Biochemist: What is the target, and where is its site?

Structural biologist: It is a DUF1572 family protein from a Gemmatimonadota bacterium, possibly just one domain. The site spans helices and loops rich in arginine and other polar residues. All structures and binding outcomes here are computed, not measured.

Biochemist: The target sequence is: MTVADDFLQASRRFLVDEYPRKIQRAVVGMSEVDLWWRPNDVSNSVGNLLLHLAGNVRQWVVHGLGGRPDVRRRAEEFARNGGLSAAEALTVLRRATDDADAVLAGLDPARLEEDLEIQGLAVRGLDALYHVVEHFSMHTGQILYLAKMRSGTDLGFYVVDEEGKVVDTRW

The starting 70-residue minibinder is: SEKSKKHKAKMKKILEGALKIIKDENAKEYAEKLYNQFISIEDVSDEIFKQYRGSMKRLVAAALGLTDDI

Modelled complex:
Amino acid sequence: MTVADDFLQASRRFLVDEYPRKIQRAVVGMSEVDLWWRPNDVSNSVGNLLLHLAGNVRQWVVHGLGGRPDVRRRAEEFARNGGLSAAEALTVLRRATDDADAVLAGLDPARLEEDLEIQGLAVRGLDALYHVVEHFSMHTGQILYLAKMRSGTDLGFYVVDEEGKVVDTRW
Amino acid sequence: SEKSKKHKAKMKKILEGALKIIKDENAKEYAEKLYNQFISIEDVSDEIFKQYRGSMKRLVAAALGLTDDI
């Protein structure tokens, strides 16, 4: 009913439904070679981004908002180069977003106004959750782009008419 | 093969350099894990070498805190 409740509900929808469905569509058919492919030595693979999203979500929501211990091993997210299939990497992400959703489902909205320290940063709870959602969106875009670079095929999330109006969604 | 031996020698030097730079014990442990995985590969192609070199480079960068991503 409140703006805070609406913000929590919208955040949950993005984190457990909208972004994961698009990511699943792009990633589920990837070979392990493509999953771990990097464009160059300073860029992430899709596999790296999936682990990174899981690590960020766990650290910022499960630990930061939810109070569970911070167990993140961040450097490994960027260094890994194999050993998980697409299905396994998606499972790692799904477990993280499910755990975060459980925290958000039970979260007192007053938590959004509290001063927190997460990953060495002083933030309010609202800013922490906003960070998680916008960060997830940014890396979803990178995952989709990398997937298309390797597949050479459109993902087909929307159908639009000649005026650019959305007439169907397919994700 | 001779190529695989050269790649493994280069990776050992890369590991040694990484261990001098990294202070975080978890990141050091992962560097050694990457090295052990690499050295266990019998036939190391140029592509495999580049992939592990990239992983070591990214590990060092992340451990030093030079990052685009949090």

Take I to Y at position 70. This terminal binder residue rests on target H131, with backbone hydrogen bonds to N56, R72 and Q119. How does binding compare with the start?

Structural biologist: It is predicted to be better, making this the current lead. Y70 packs against target Q119, L121 and H131, and its backbone bonds to H52 and R72. The larger ring probably covers more of this patch.

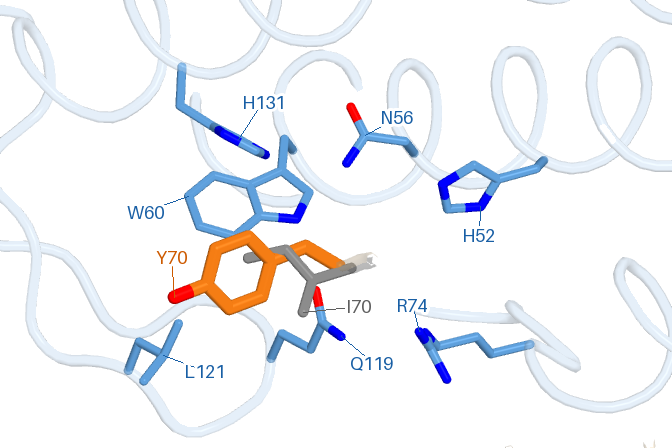
I to Y at position 70 near target Q119, L121 and H131, with the old side chain gray, the new orange and target residues blue. The close-ups each come from a single predicted structure, whose polar contacts are dashed; some don't hold up in repeat predictions, and the text doesn't count them.

Biochemist: Try A to P at position 62 with Y to F at position 70. A62 contacts target A75 and F78; Y70 has the packing just described. Is the complex less stable?

Structural biologist: Yes, in the model. P62 merely grazes target R74, while F70 keeps L121 and H131. Proline may distort the binder's third helix, but the lost hydroxyl could also matter.

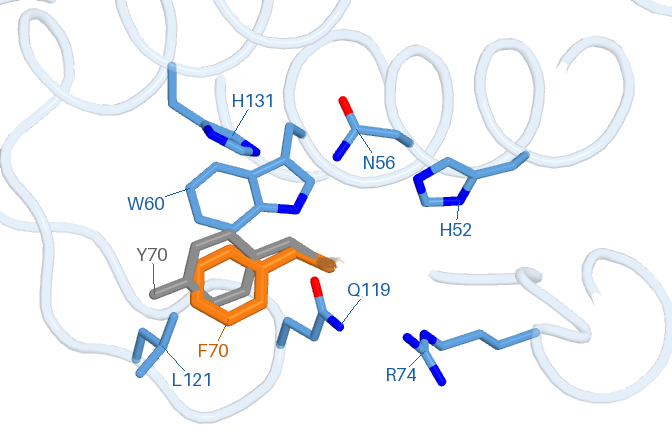
Y to F at position 70, near target Q119, L121 and H131.

Biochemist: What about G to N at position 54 with D to E at position 69? G54 skims target R38 and D41. D69 touches H52 and F78 and hydrogen-bonds to R74 and H139. Is that likely to hurt?

Structural biologist: No, it is predicted to help, and both mutations enter the current lead. N54 hydrogen-bonds to target R38 and the D41 backbone, while E69 adds a bond to N44. Longer polar reach could explain either contribution, and apparently outweighs losing binder R53's salt bridge to D41.

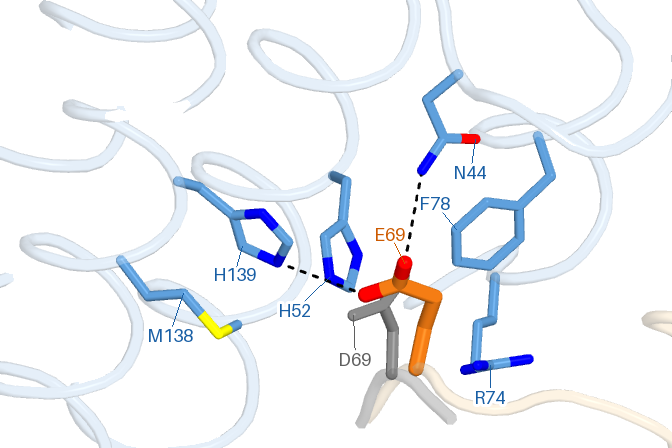
D to E at position 69, near target N44, R74, F78 and H139.

Biochemist: Briefly, N to Q at position 26 with L to D at position 34? Both lie in the binder's second helix, N26 against target R73 and L34 just brushing A79 and N81.

Structural biologist: Predicted binding is greatly impaired, with no reliable placement of the binder. Aspartate may disrupt helix packing that leucine supports, though the mutations cannot be separated.

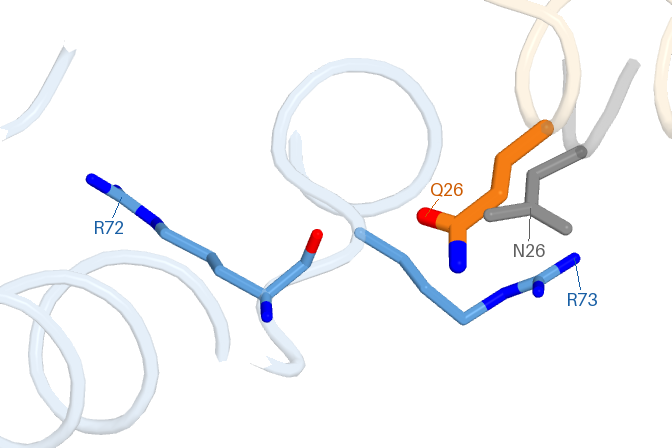
N to Q at position 26, near target R72 and R73.

Biochemist: Binder Y30 lies against target E76, A79 and R80. Does Y to W at position 30 help or harm?

Structural biologist: It harms the prediction severely, leaving no trustworthy docked arrangement. Tryptophan's double ring may be too bulky here.

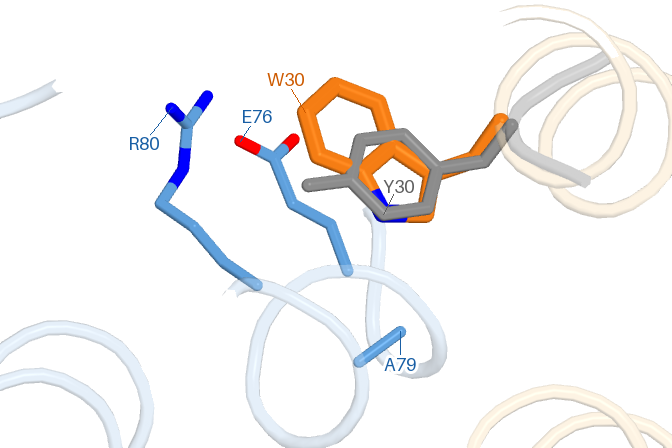
Y to W at position 30, near target E76, A79 and R80.

Biochemist: Consider N to H at position 26 with Y to R at position 52. N26 touches target R73, and Y52 hardly reaches N81. Gain, loss or wash?

Structural biologist: A predicted loss. Both replacements keep those contacts, but binder Q51 loses target N81 and Y30 loses R80. Either mutation might shift that edge of the interface.

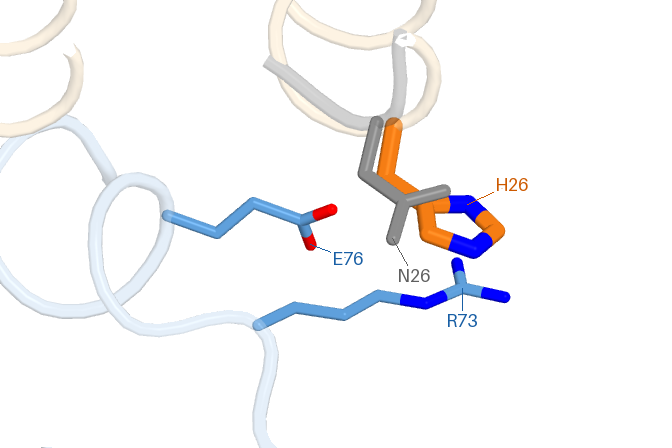
N to H at position 26, near target R73 and E76.

Biochemist: With Y to F at position 30, at that ring against target E76, A79 and R80, how does binding compare with the current lead?

Structural biologist: It is computed to be comparable, so tyrosine stays. F30 keeps the same partners, suggesting that ring size matters more than the hydroxyl.

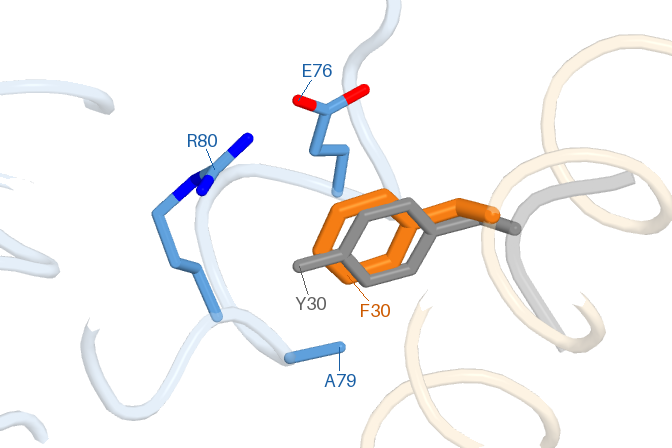
Y to F at position 30, near target E76, A79 and R80.

Biochemist: Take A to S at position 27 with T to N at position 67. A27 grazes target A75, while T67, in the binder's tail, hydrogen-bonds to R74. Does association weaken?

Structural biologist: No, it is predicted to become far more stable, and this mutant becomes the current lead. S27 still only grazes A75. N67 keeps the R74 bond and adds packing on F78, and binder A62 engages both. The tail may seat better, although E69 loses its bond to target H139.

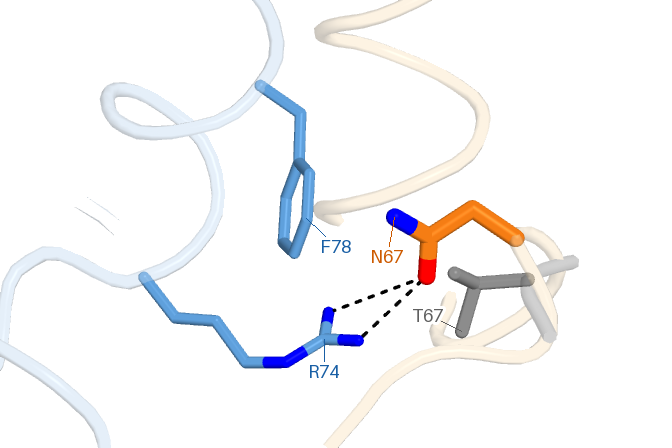
T to N at position 67, near target R74 and F78.

Biochemist: Binder R58 packs on target F78 and the like-charged R38, hydrogen-bonding to N44 and the S43 and F78 backbones. Would R to F at position 58 hurt?

Structural biologist: Yes, the model expects it to. F58 packs broadly, against target R38, D41, V42, S43 and F78, but cannot make those hydrogen bonds. They seem worth more than relief from charge repulsion.

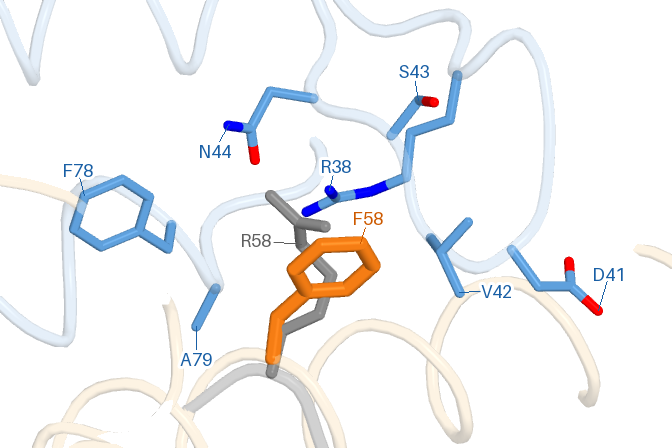
R to F at position 58, near target R38, S43, N44 and F78.

Biochemist: In brief, S to A at position 27, reverting that residue at the fringe of target A75?

Structural biologist: No appreciable predicted effect, so serine stays. Alanine makes the same faint contact, which points to N67 as the source of the earlier gain.

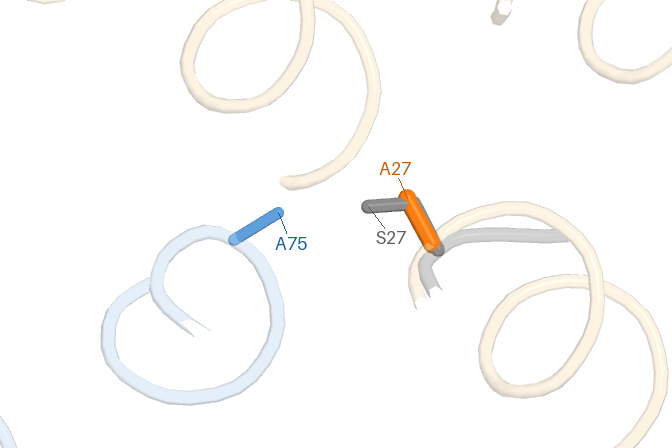
S to A at position 27, beside target A75.

Biochemist: N26 now hydrogen-bonds to target R73, and binder E29 forms a salt bridge with it. Does N to H at position 26 with E to Y at position 29 help or harm?

Structural biologist: It harms predicted binding. H26 still touches R73 but hydrogen-bonds to target E76 instead, and Y29 finds no lasting partner. Both H26 mutants fare worse, which casts suspicion on histidine without isolating it.

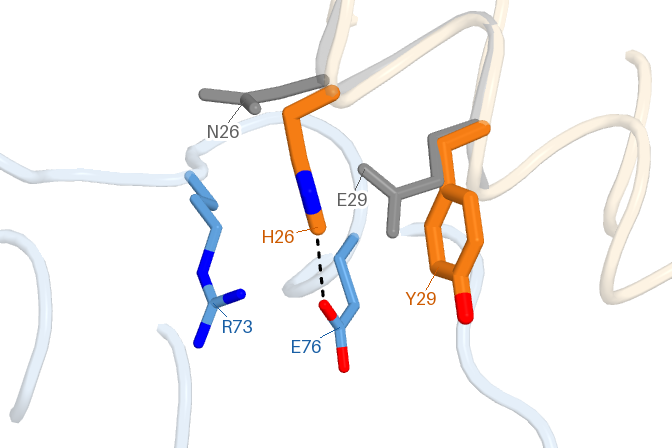
N to H at position 26 and E to Y at position 29, near target R73 and E76.

Biochemist: Binder S55 hydrogen-bonds to target R38, N81 and the A79 backbone. S to E at position 55: gain, loss or wash?

Structural biologist: A large predicted loss. E55 only packs on A79, and binder Q51 loses target N81. Despite the nearby arginine, glutamate probably is too long for serine's bonding geometry.

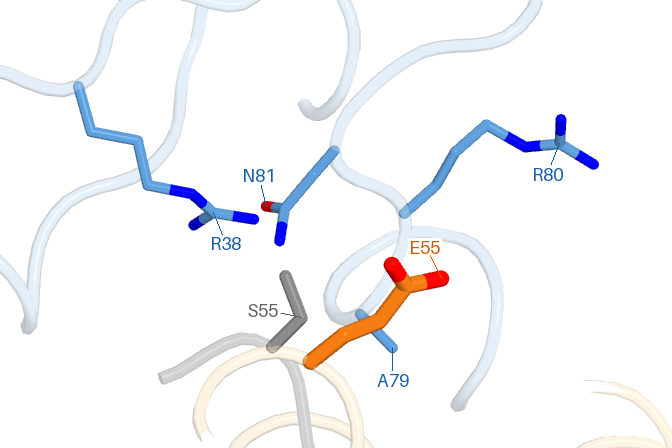
S to E at position 55, near target R38, A79 and N81.

Biochemist: And S to Y at position 55, replacing the same hydrogen-bonding serine: how does that compare with the current lead?

Structural biologist: Predicted binding is far worse. Y55 leans on target N81 without those bonds, and binder Q51 again loses its hold. A hydroxyl seems useful here only on a short side chain.

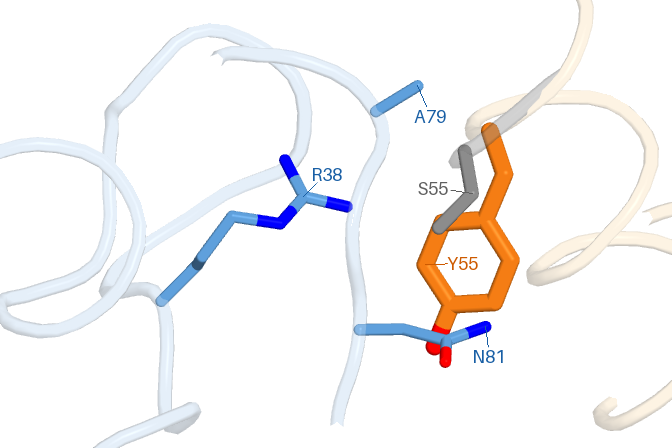
S to Y at position 55, near target R38, A79 and N81.

Biochemist: Binder K33 sits near the similarly charged target R80. Does K to E at position 33 destabilize the complex?

Structural biologist: No, computed stability is about the same, and lysine stays. E33 forms no persistent contact, so charge at this edge probably matters little.

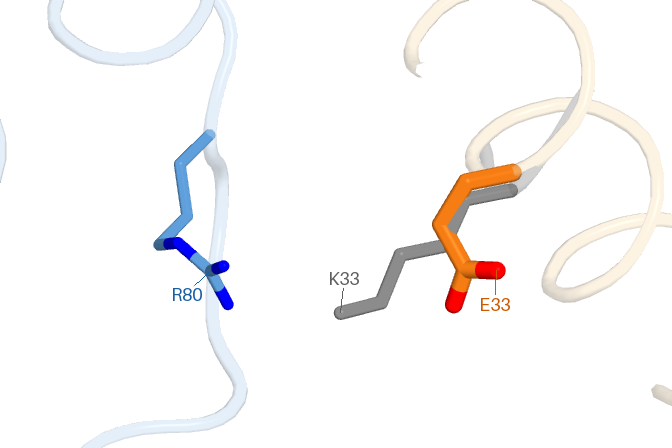
K to E at position 33, near target R80.

Biochemist: Is E to R at position 29, at the salt bridge with target R73, likely to hurt?

Structural biologist: No, the predicted interaction stays about the same, and glutamate remains. R29 has no stable partner, so the bridge looks dispensable and is unlikely to explain the Y29 mutant's decline.

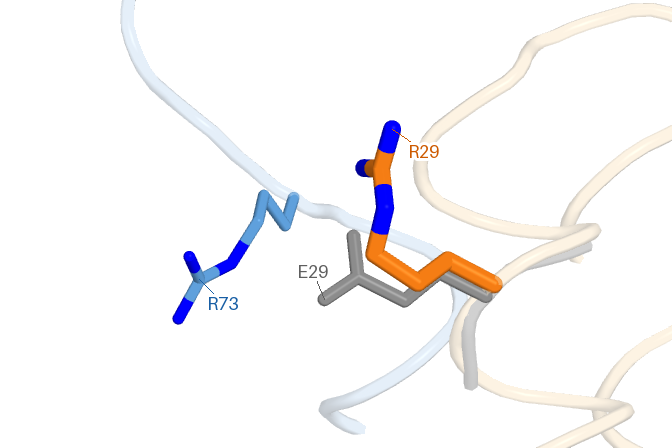
E to R at position 29, near target R73.

Biochemist: Which design is best overall?

Structural biologist: The one carrying S27, N54, N67, E69 and Y70. It is predicted to bind far better than the start, with a confidently modelled interface. Its sequence is: SEKSKKHKAKMKKILEGALKIIKDENSKEYAEKLYNQFISIEDVSDEIFKQYRNSMKRLVAAALGLNDEY

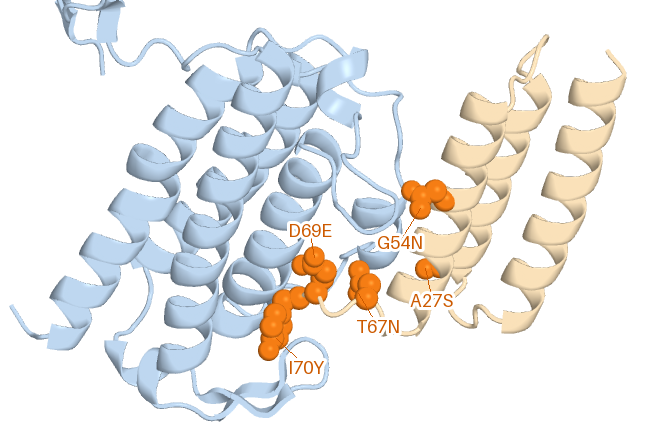
The final complex, with the target pale blue, the binder pale orange and side chains differing from the start as orange spheres.

Biochemist: What does this target want from a binder?

Structural biologist: The predictions favor precise hydrogen bonding from the third helix: small S55 for target R38, A79 and N81, and R58 for S43, N44 and F78. In the tail, they favor N67 against target R74 and F78, and aromatic Y70 over L121 and H131. Polar N54 and E69 are supported as a pair. Position 30 suits a single aromatic ring, while charge at 29 and 33 matters little.

Avoid large side chains at 55, tryptophan at 30 and phenylalanine at 58. Proline at 62, aspartate at 34 and replacements for N26 are suspect, though each appears only alongside another mutation.